# Nanobody design against a bacterial DUF5615 family PIN-like protein

Target sequence: MGEPIRFYFDHHVPAAVADGLRRRGIDVLTSTEAGRSRARDLDLVRLSRDEGRVIVTFDEDFLVLAGEVEDHAGIVYCPATKYGIGQLIHALFLVHGVLDVVDMRNHVEFL

Starting nanobody, numbered sequentially along the chain: QVQLQESGGGLVQAGGSLRLSCAASGNLDDFDLVGWYRQAPGKERELVASIIIRRRLLYADSVKGRFTISRDNAKNTVYLQMNSLKPEDTAVYYCAAERFRPDYDDYDEDNGINYWGQGTQVTVSS

Folding the sequences together gives this model.
């Protein structure tokens, strides 16, 4: 088992999802907590890469950026209307349980 | 329904060891999370160690290198081996198990961990 994923939540992802993952011992940083609610998407990709955090986002713009940058720490993309809070907690719990940091490097996981 | 029964708690001196056991009435393979939480006086319940999706082991930073979670499928039992115990490990230790439900839509900070044992006291004296 490799190093566990640490998540970074884009500002649209509900705080309740972060809370649910944290209760299960999963490391989550939100853009609000990091003071990056107004940061540009490219800056978030670079900062997350430097911190070794996998971005969780509803925004397809991150998919375009993943194709343009040479290196990123991983992105989990979910359509905004696909899951409720509990279902998203479950999906991310499974990603964390199955994939590790190395698996996510330069990878986009579609939920 | 699934019942979880802890045993192995007690009083031990700092530096000592204890092994907690959690016997489950249901099949441990049915759960997305099986593990141990603890609650010290005046603190919130926190994760100590877990087995996630029957494979990933997760430990709180405060116990890494000292505690080991394991399971025995034949006995349907989860264990927590606690070594190099410190007074700050004093708490009630709970066995916990979770099965995610397909219709889990509502925000609820306690929802998700469906099954809890009654708890076993661990007291580490100076």
């Amino acid at each position: 088992m490799g190093e566990p994923i640490r998540f970074y939540f884009d500002h649209h992802v509900p705080a309740a999802v972060a809370d649910g993952l944290r209760r299960r011992g999963i490391d989550v940083l939100t853009s609000t907590e990091a003071g990056r609610s107004r940061a540009r998407d490219l800056d978030l990709v670079r900062l997350s890469r430097d911190e070794g955090r996998v971005i969780v986002t509803f925004d397809e713009d991150f998919l375009v950026l993943a194709g343009e940058v040479e290196d990123h720490a991983g992105i989990v993309y979910c359509p905004a209307t696909k899951y409720g809070i509990g279902q998203l907690i479950h999906a991310l719990f499974l990603v964390h349980g199955v994939l590790d940091v190395v698996d996510m490097r330069n990878h986009v996981e579609f939920l | 329904q699934v019942q979880l029964q802890e045993s192995g708690g007690g009083l031990v001196q700092a530096g000592g060891s204890l092994r907690l056991s959690c016997a489950a009435s249901g099949n441990l393979d049915d759960f997305d999370l099986v593990g141990w939480y603890r609650q010290a006086p005046g603190k919130e319940r926190e994760l100590v160690a877990s087995i996630i999706i029957r494979r990933r082991l997760l430990y709180a930073d405060s116990v890494k290198g000292r505690f080991t979670i394991s399971r025995d499928n034949a006995k349907n039992t989860v264990y927590l081996q606690m070594n190099s115990l410190k007074p700050e490990d004093t708490a009630v230790y709970y066995c916990a198990a979770e099965r995610f439900r397909p219709d889990y839509d509502d925000y609820d900070e306690d929802n998700g961990i469906n099954y809890w044992g009654q708890g076993t006291q661990v007291t580490v004296s100076s």

All structures and binding effects here are computed predictions that only experiments could confirm.

## Step 1: Tryptophan in place of Ile52 and Glu109

With tryptophan in place of both Ile52 in CDR2 and Glu109 in CDR3, the nanobody is predicted to bind far worse. Originally, Ile52 rests against target Phe93 and Glu109 against target Arg23. The variant cannot be placed reliably, so excess bulk is only a possible cause, and neither change can be singled out. The starting design remains the current lead.

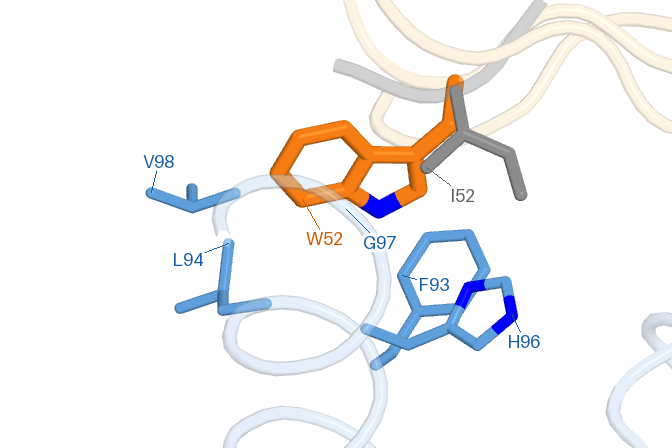
Tryptophan (orange) in place of binder Ile52 (gray), with target residues including Phe93, His96 and Gly97 in blue. Dashes in these pictures mark polar contacts in a single prediction; the description keeps to bonds found in a majority of the models.

## Step 2: Glycine in place of Glu109

Glycine in place of Glu109 leaves predicted binding about the same. The contact with target Arg23 disappears, as does the one between binder Phe100 and target Ile89. The glutamate side chain seems to contribute little, and the change is not kept.

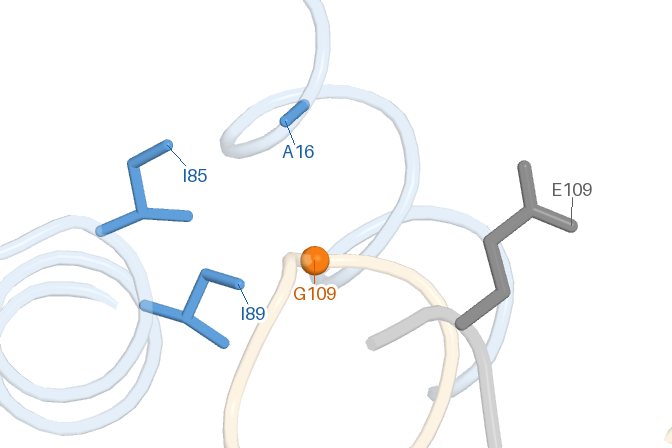
Glycine in place of binder Glu109, with the old binder overlaid on the new pose and target Ala16, Ile85 and Ile89 shown.

## Step 3: Leucine in place of Ile52, tyrosine in place of Arg55

This CDR2 pair, leucine in place of Ile52 and tyrosine in place of Arg55, is predicted to bind worse. Leucine still meets target Phe93. Tyrosine keeps the contact with target Met1 but hydrogen-bonds to the target backbone at Gly97 instead of Val98. Altered branching or the lost positive charge could be responsible, and both changes are dropped.

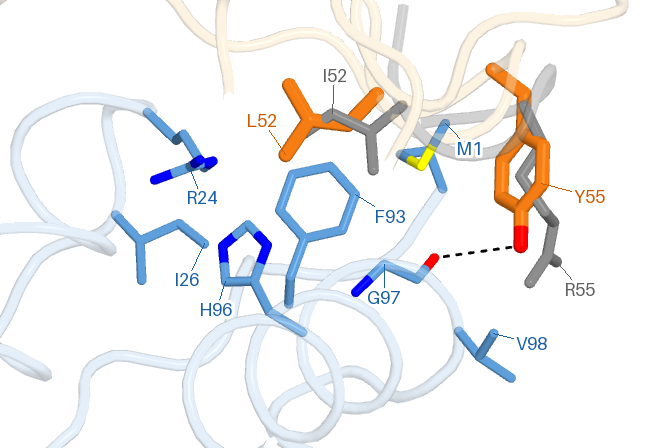
Leucine in place of binder Ile52 and tyrosine in place of Arg55, with target Met1, Phe93, Gly97 and Val98.

## Step 4: Threonine in place of Leu58, leucine in place of Asp105

Predicted binding hardly moves with threonine in place of Leu58 in CDR2 and leucine in place of Asp105 in CDR3. The smaller threonine keeps target Gly25 but loses His96, while position 105 gives up glancing contacts with target Ile85 and Gln87. Binder Arg55 gains a salt bridge to target Asp100, and binder Arg56 leaves target Met1. These shifts may cancel, and the current lead stands.

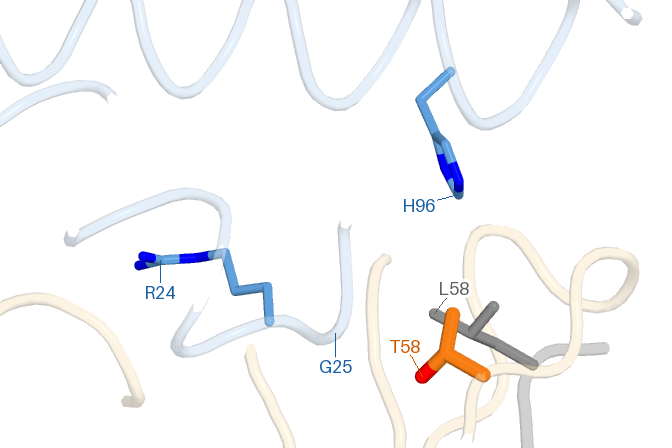
Threonine in place of binder Leu58, with target Arg24, Gly25 and His96.

## Step 5: Leucine in place of Phe100, asparagine in place of Tyr107

A CDR3 with leucine in place of Phe100 and asparagine in place of Tyr107 is predicted to bind about as well. Leucine retains target Arg24, His90 and Phe93 but loses Ile89, suggesting that an aliphatic side chain can do much of the ring's work. Asparagine loses the tyrosine's contact with target Ile85, while binder Pro102 picks up target His90. Neither change is adopted.

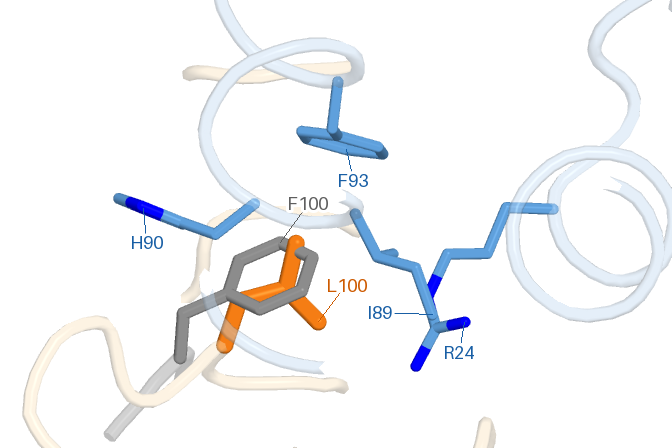
Leucine in place of binder Phe100, with target Arg24, Ile89, His90 and Phe93.

## Step 6: Tryptophan in place of Leu33, glutamate in place of Asn111

Tryptophan in place of Leu33 in CDR1, together with glutamate in place of Asn111 in CDR3, makes little predicted difference. Like leucine, tryptophan lies against target Arg24 and Phe93, and it adds a hydrogen bond to the Arg24 backbone. Glutamate only grazes target Arg23 and Arg24. Binder Ile52 and Leu58 also reach target Ile26 and Pro4, respectively, but the added contacts bring no evident benefit and the pair is set aside.

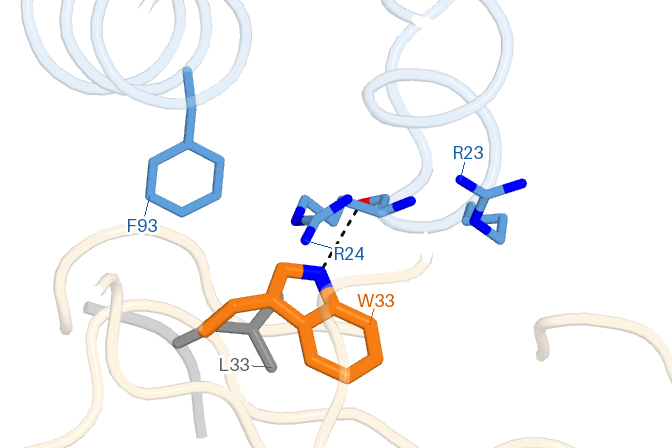
Tryptophan in place of binder Leu33, with target Arg23, Arg24 and Phe93.

## Step 7: Leucine in place of Ile53, asparagine in place of Leu58

With leucine in place of Ile53 and asparagine in place of Leu58, both in CDR2, the design is predicted to bind better. Position 53 shifts from target Gly97 and Val98 to Phe93, Leu94 and Gly97, a hydrophobic patch on a helix. Asparagine stays against target Gly25 and turns a packing contact with target His96 into a hydrogen bond. Binder Ser50 also bonds to the target's Arg24 backbone, and binder Ile52 reaches target Ile26.

Either a closer nonpolar fit or the new polar bonds could explain the gain. Both changes enter the current lead.

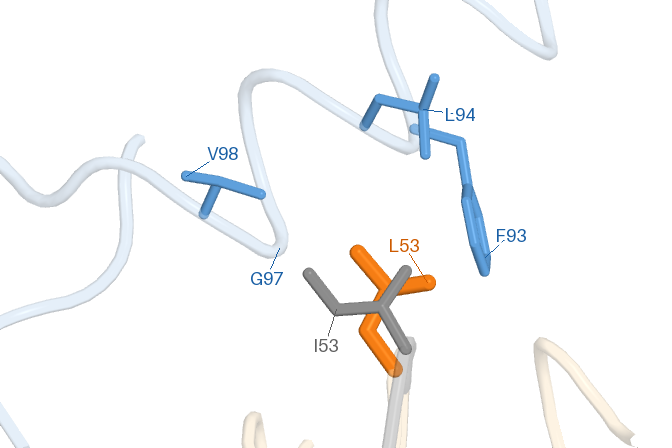
Leucine in place of binder Ile53, with target Phe93, Leu94, Gly97 and Val98.

## Step 8: Tyrosine in place of Leu53

Tyrosine in place of Leu53 gives a design that is predicted to bind worse. It touches the same target residues, Phe93, Leu94 and Gly97, but binder Asp32, Ser50 and Ile52 lose their respective contacts with target Phe93, Arg24 and Ile26. The larger ring may push its neighbors away from the surface. Leucine stays.

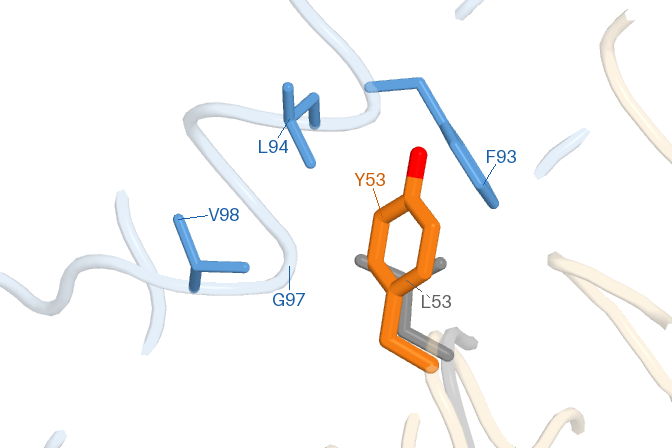
Tyrosine in place of binder Leu53, with target Phe93, Leu94, Gly97 and Val98.

## Step 9: Glutamate in place of Tyr107

The nanobody is predicted to bind better with glutamate in place of Tyr107. Where tyrosine leans on target Ile85, glutamate meets target Gln87 and forms a backbone-to-backbone hydrogen bond with Gly86. Nearby, binder Asp110 gains a salt bridge to target Arg24 and a contact with Ile89. This suggests that CDR3 settles differently, with the new charge perhaps incidental. Glu107 is carried forward.

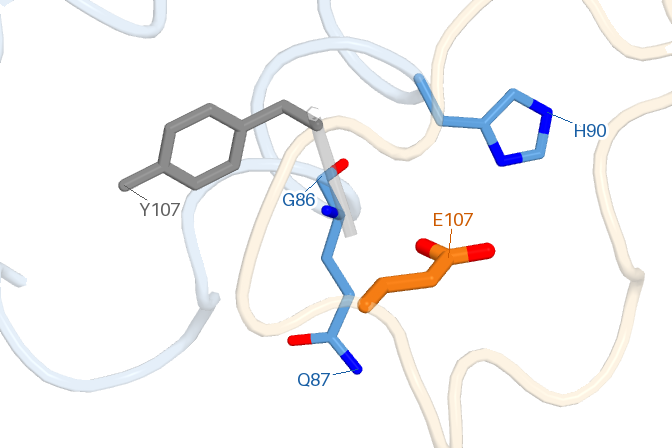
Glutamate in place of binder Tyr107, with the old binder overlaid on the new pose and target Gly86, Gln87 and His90 shown.

## Step 10: Arginine in place of Leu33, isoleucine in place of Leu53

Far worse binding is predicted for arginine in place of Leu33 combined with isoleucine in place of Leu53. Both leucines touch target Phe93 in the current lead, but the variant yields no trustworthy complex. Since the starting design accommodates Ile53, arginine is the likelier cause: it would put a positive charge beside target Arg24. That inference is untested on its own, and both leucines remain.

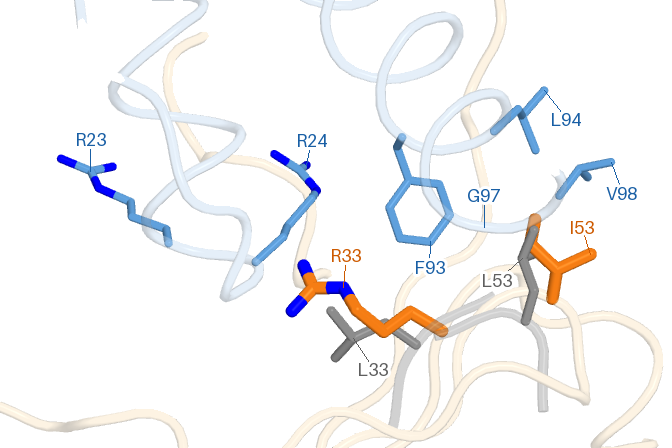
Arginine in place of binder Leu33 and isoleucine in place of Leu53, with target Arg24, Phe93, Leu94 and Gly97.

## Step 11: Tyrosine in place of Arg99, isoleucine in place of Asn114

Tyrosine in place of Arg99 and isoleucine in place of Asn114, both in CDR3, produce a design that is predicted to bind better. Neither position holds a lasting target contact before or after, so direct contacts do not explain the result.

Elsewhere, binder Leu47 meets target Arg24, binder Asn58 trades packing against target Gly25 for a hydrogen bond to its backbone, and binder Asp61 approaches the like-charged target Asp27. Binder Ser50 and Ile52 lose the contacts gained in step 7. An indirect effect on loop shape is possible, and both changes join the current lead.

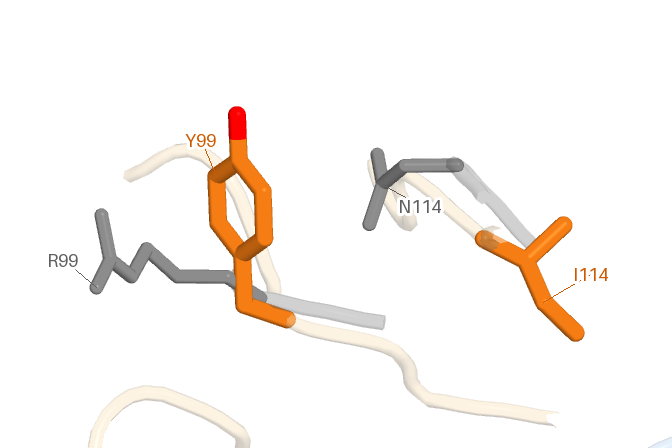
Tyrosine in place of binder Arg99 and isoleucine in place of Asn114, with no target residue near enough to draw.

## Step 12: Threonine in place of Phe100 and Asn111

With threonine in place of both Phe100 and Asn111, the design is predicted to bind worse. Phenylalanine spans target Arg24, Ile89, His90 and Phe93, whereas threonine reaches only His90. Position 111 also loses target Gly86. Reduced hydrophobic coverage at position 100 is a plausible cause, though the pairing leaves this open. Neither change is kept.

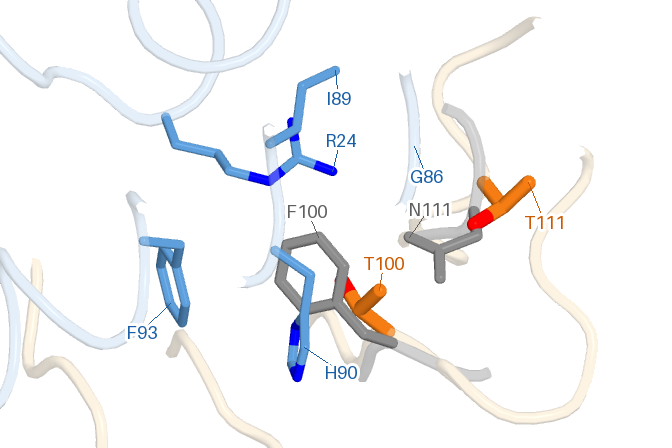
Threonine in place of binder Phe100 and Asn111, with target Arg24, Gly86, Ile89, His90 and Phe93.

## Step 13: Histidine in place of Tyr104

Histidine in place of Tyr104 in CDR3 has no clear effect on predicted binding. Tyrosine makes no persistent contact and histidine merely brushes target Gln87, as expected of a peripheral position. The current lead is unchanged.

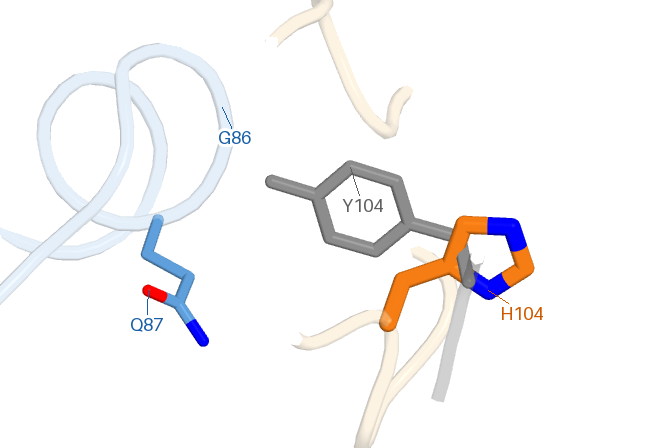
Histidine in place of binder Tyr104, with target Gly86 and Gln87.

## Step 14: Arginine in place of Glu107, tyrosine in place of Asp108

The design with arginine in place of Glu107 and tyrosine in place of Asp108 is predicted to bind similarly. In the current lead, the Glu107 backbone hydrogen-bonds to the target backbone at Ile85 and Gly86. Arginine keeps the Ile85 bond and touches target Gly84, while position 108 only skims Ile85 either way. Tolerance of the reversed charge fits an interaction made through the main chain. The pair is not adopted.

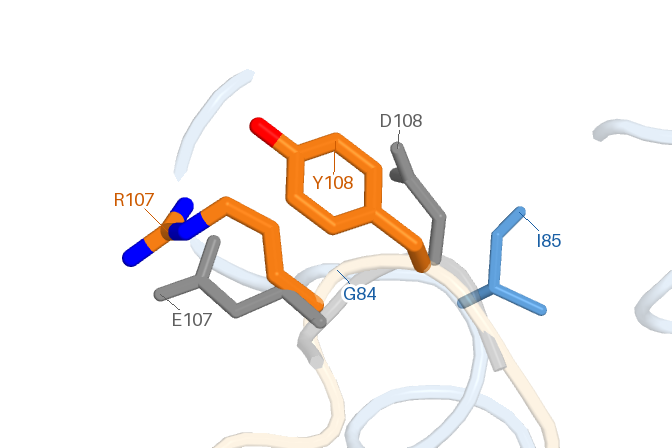
Arginine in place of binder Glu107 and tyrosine in place of Asp108, with target Gly84 and Ile85.

## Step 15: Tryptophan in place of Phe100

Predicted binding stays about level with tryptophan in place of Phe100. The larger ring keeps target Arg24, His90 and Phe93 but loses Ile89. Extra aromatic area apparently adds nothing here, and phenylalanine is retained.

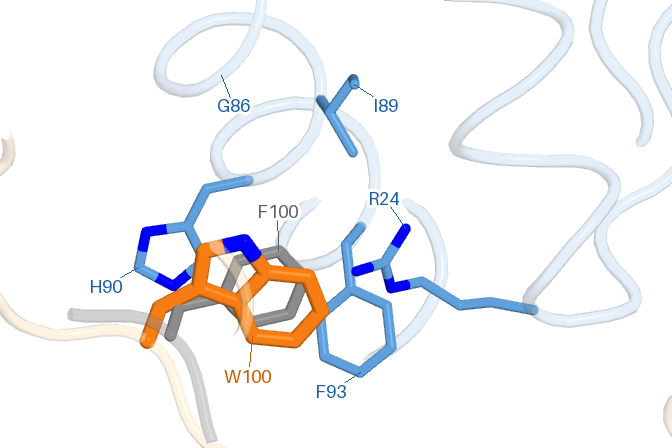
Tryptophan in place of binder Phe100, with target Arg24, Ile89, His90 and Phe93.

## Step 16: Serine in place of Arg56, glutamine in place of Asn111

Serine in place of Arg56 in CDR2 and glutamine in place of Asn111 leave predicted binding much as it is. Arginine touches target Met1, Pro4, His96 and Gly97 and bonds to the target backbone at Gly2, His96 and Leu99, while serine offers only a hydrogen bond to His96. Glutamine keeps target Gly86 and adds Gln87.

Among other shifts, binder Ser50 and Ile52 gain contacts while binder Asn58 and Phe100 lose some. Either the gains compensate or the arginine's network matters less than it appears. The current lead stands.

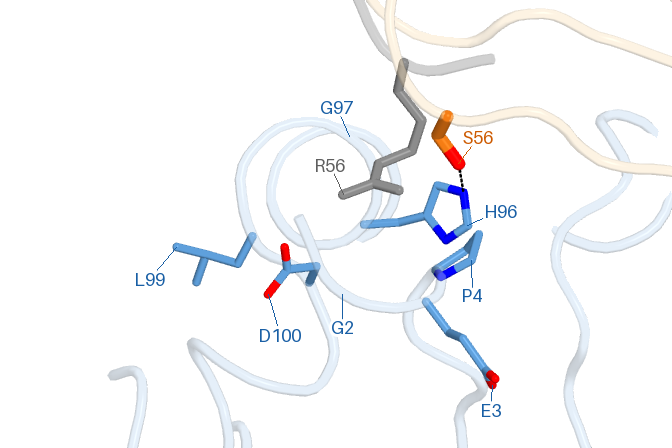
Serine in place of binder Arg56, with target Gly2, Pro4, His96, Gly97 and Leu99.

## Step 17: Serine in place of Glu107

With serine in place of Glu107, the nanobody is predicted to bind about equally well. The backbone bond to target Ile85 survives, though the one to Gly86 does not, again suggesting that the acidic side chain is dispensable. Glutamate stays.

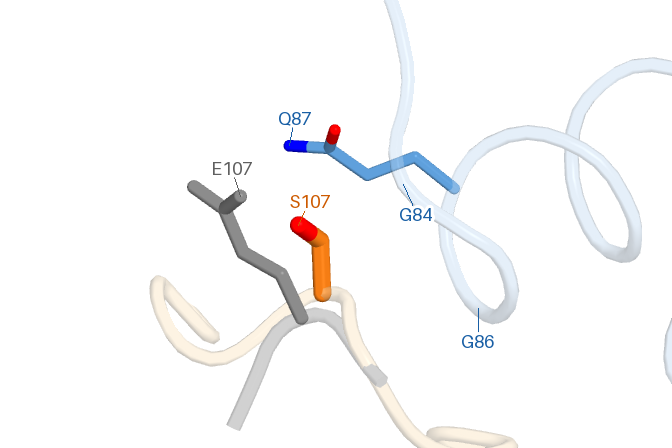
Serine in place of binder Glu107, with target Gly84, Gly86 and Gln87.

## The final design

The best design is the lead from step 11: QVQLQESGGGLVQAGGSLRLSCAASGNLDDFDLVGWYRQAPGKERELVASIILRRRLNYADSVKGRFTISRDNAKNTVYLQMNSLKPEDTAVYYCAAEYFRPDYDDEDEDNGIIYWGQGTQVTVSS

It carries leucine in place of Ile53, asparagine in place of Leu58, tyrosine in place of Arg99, glutamate in place of Tyr107 and isoleucine in place of Asn114. It is predicted to bind far better than the start, with a confidently modelled interface.

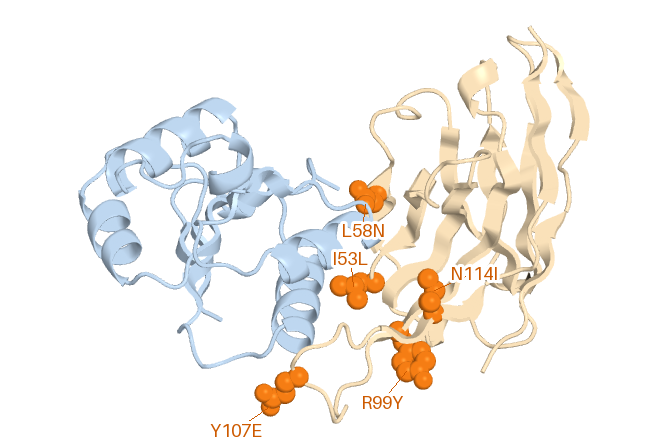
The final complex, with the target pale blue, the binder pale orange and the changed side chains as orange spheres.

## What this target wants from a binder

The predictions favor moderately sized hydrophobic side chains around target Phe93, supplied by binder Leu33, Ile52 and Leu53. Binder position 100 suits a substantial nonpolar group, with phenylalanine, tryptophan and, in a paired change, leucine faring alike.

Polar contacts surround this core. Binder Glu98 and Asp110 form salt bridges with target Arg24, and Asp110 also pairs with target Arg23. Binder Tyr37, Arg55, Arg56 and Asn58 hydrogen-bond to the target backbone, although Arg56 appears replaceable. Binder position 107 engages the target around Ile85 through its main chain and accepts glutamate, serine or arginine. Binder Tyr99 and Ile114 are favored as a pair despite making no steady contact.

The predictions argue against tyrosine at binder position 53. Less certainly, because each comes with a second change, they also disfavor arginine at 33, tryptophan or leucine at 52, tyrosine at 55 and threonine at 100.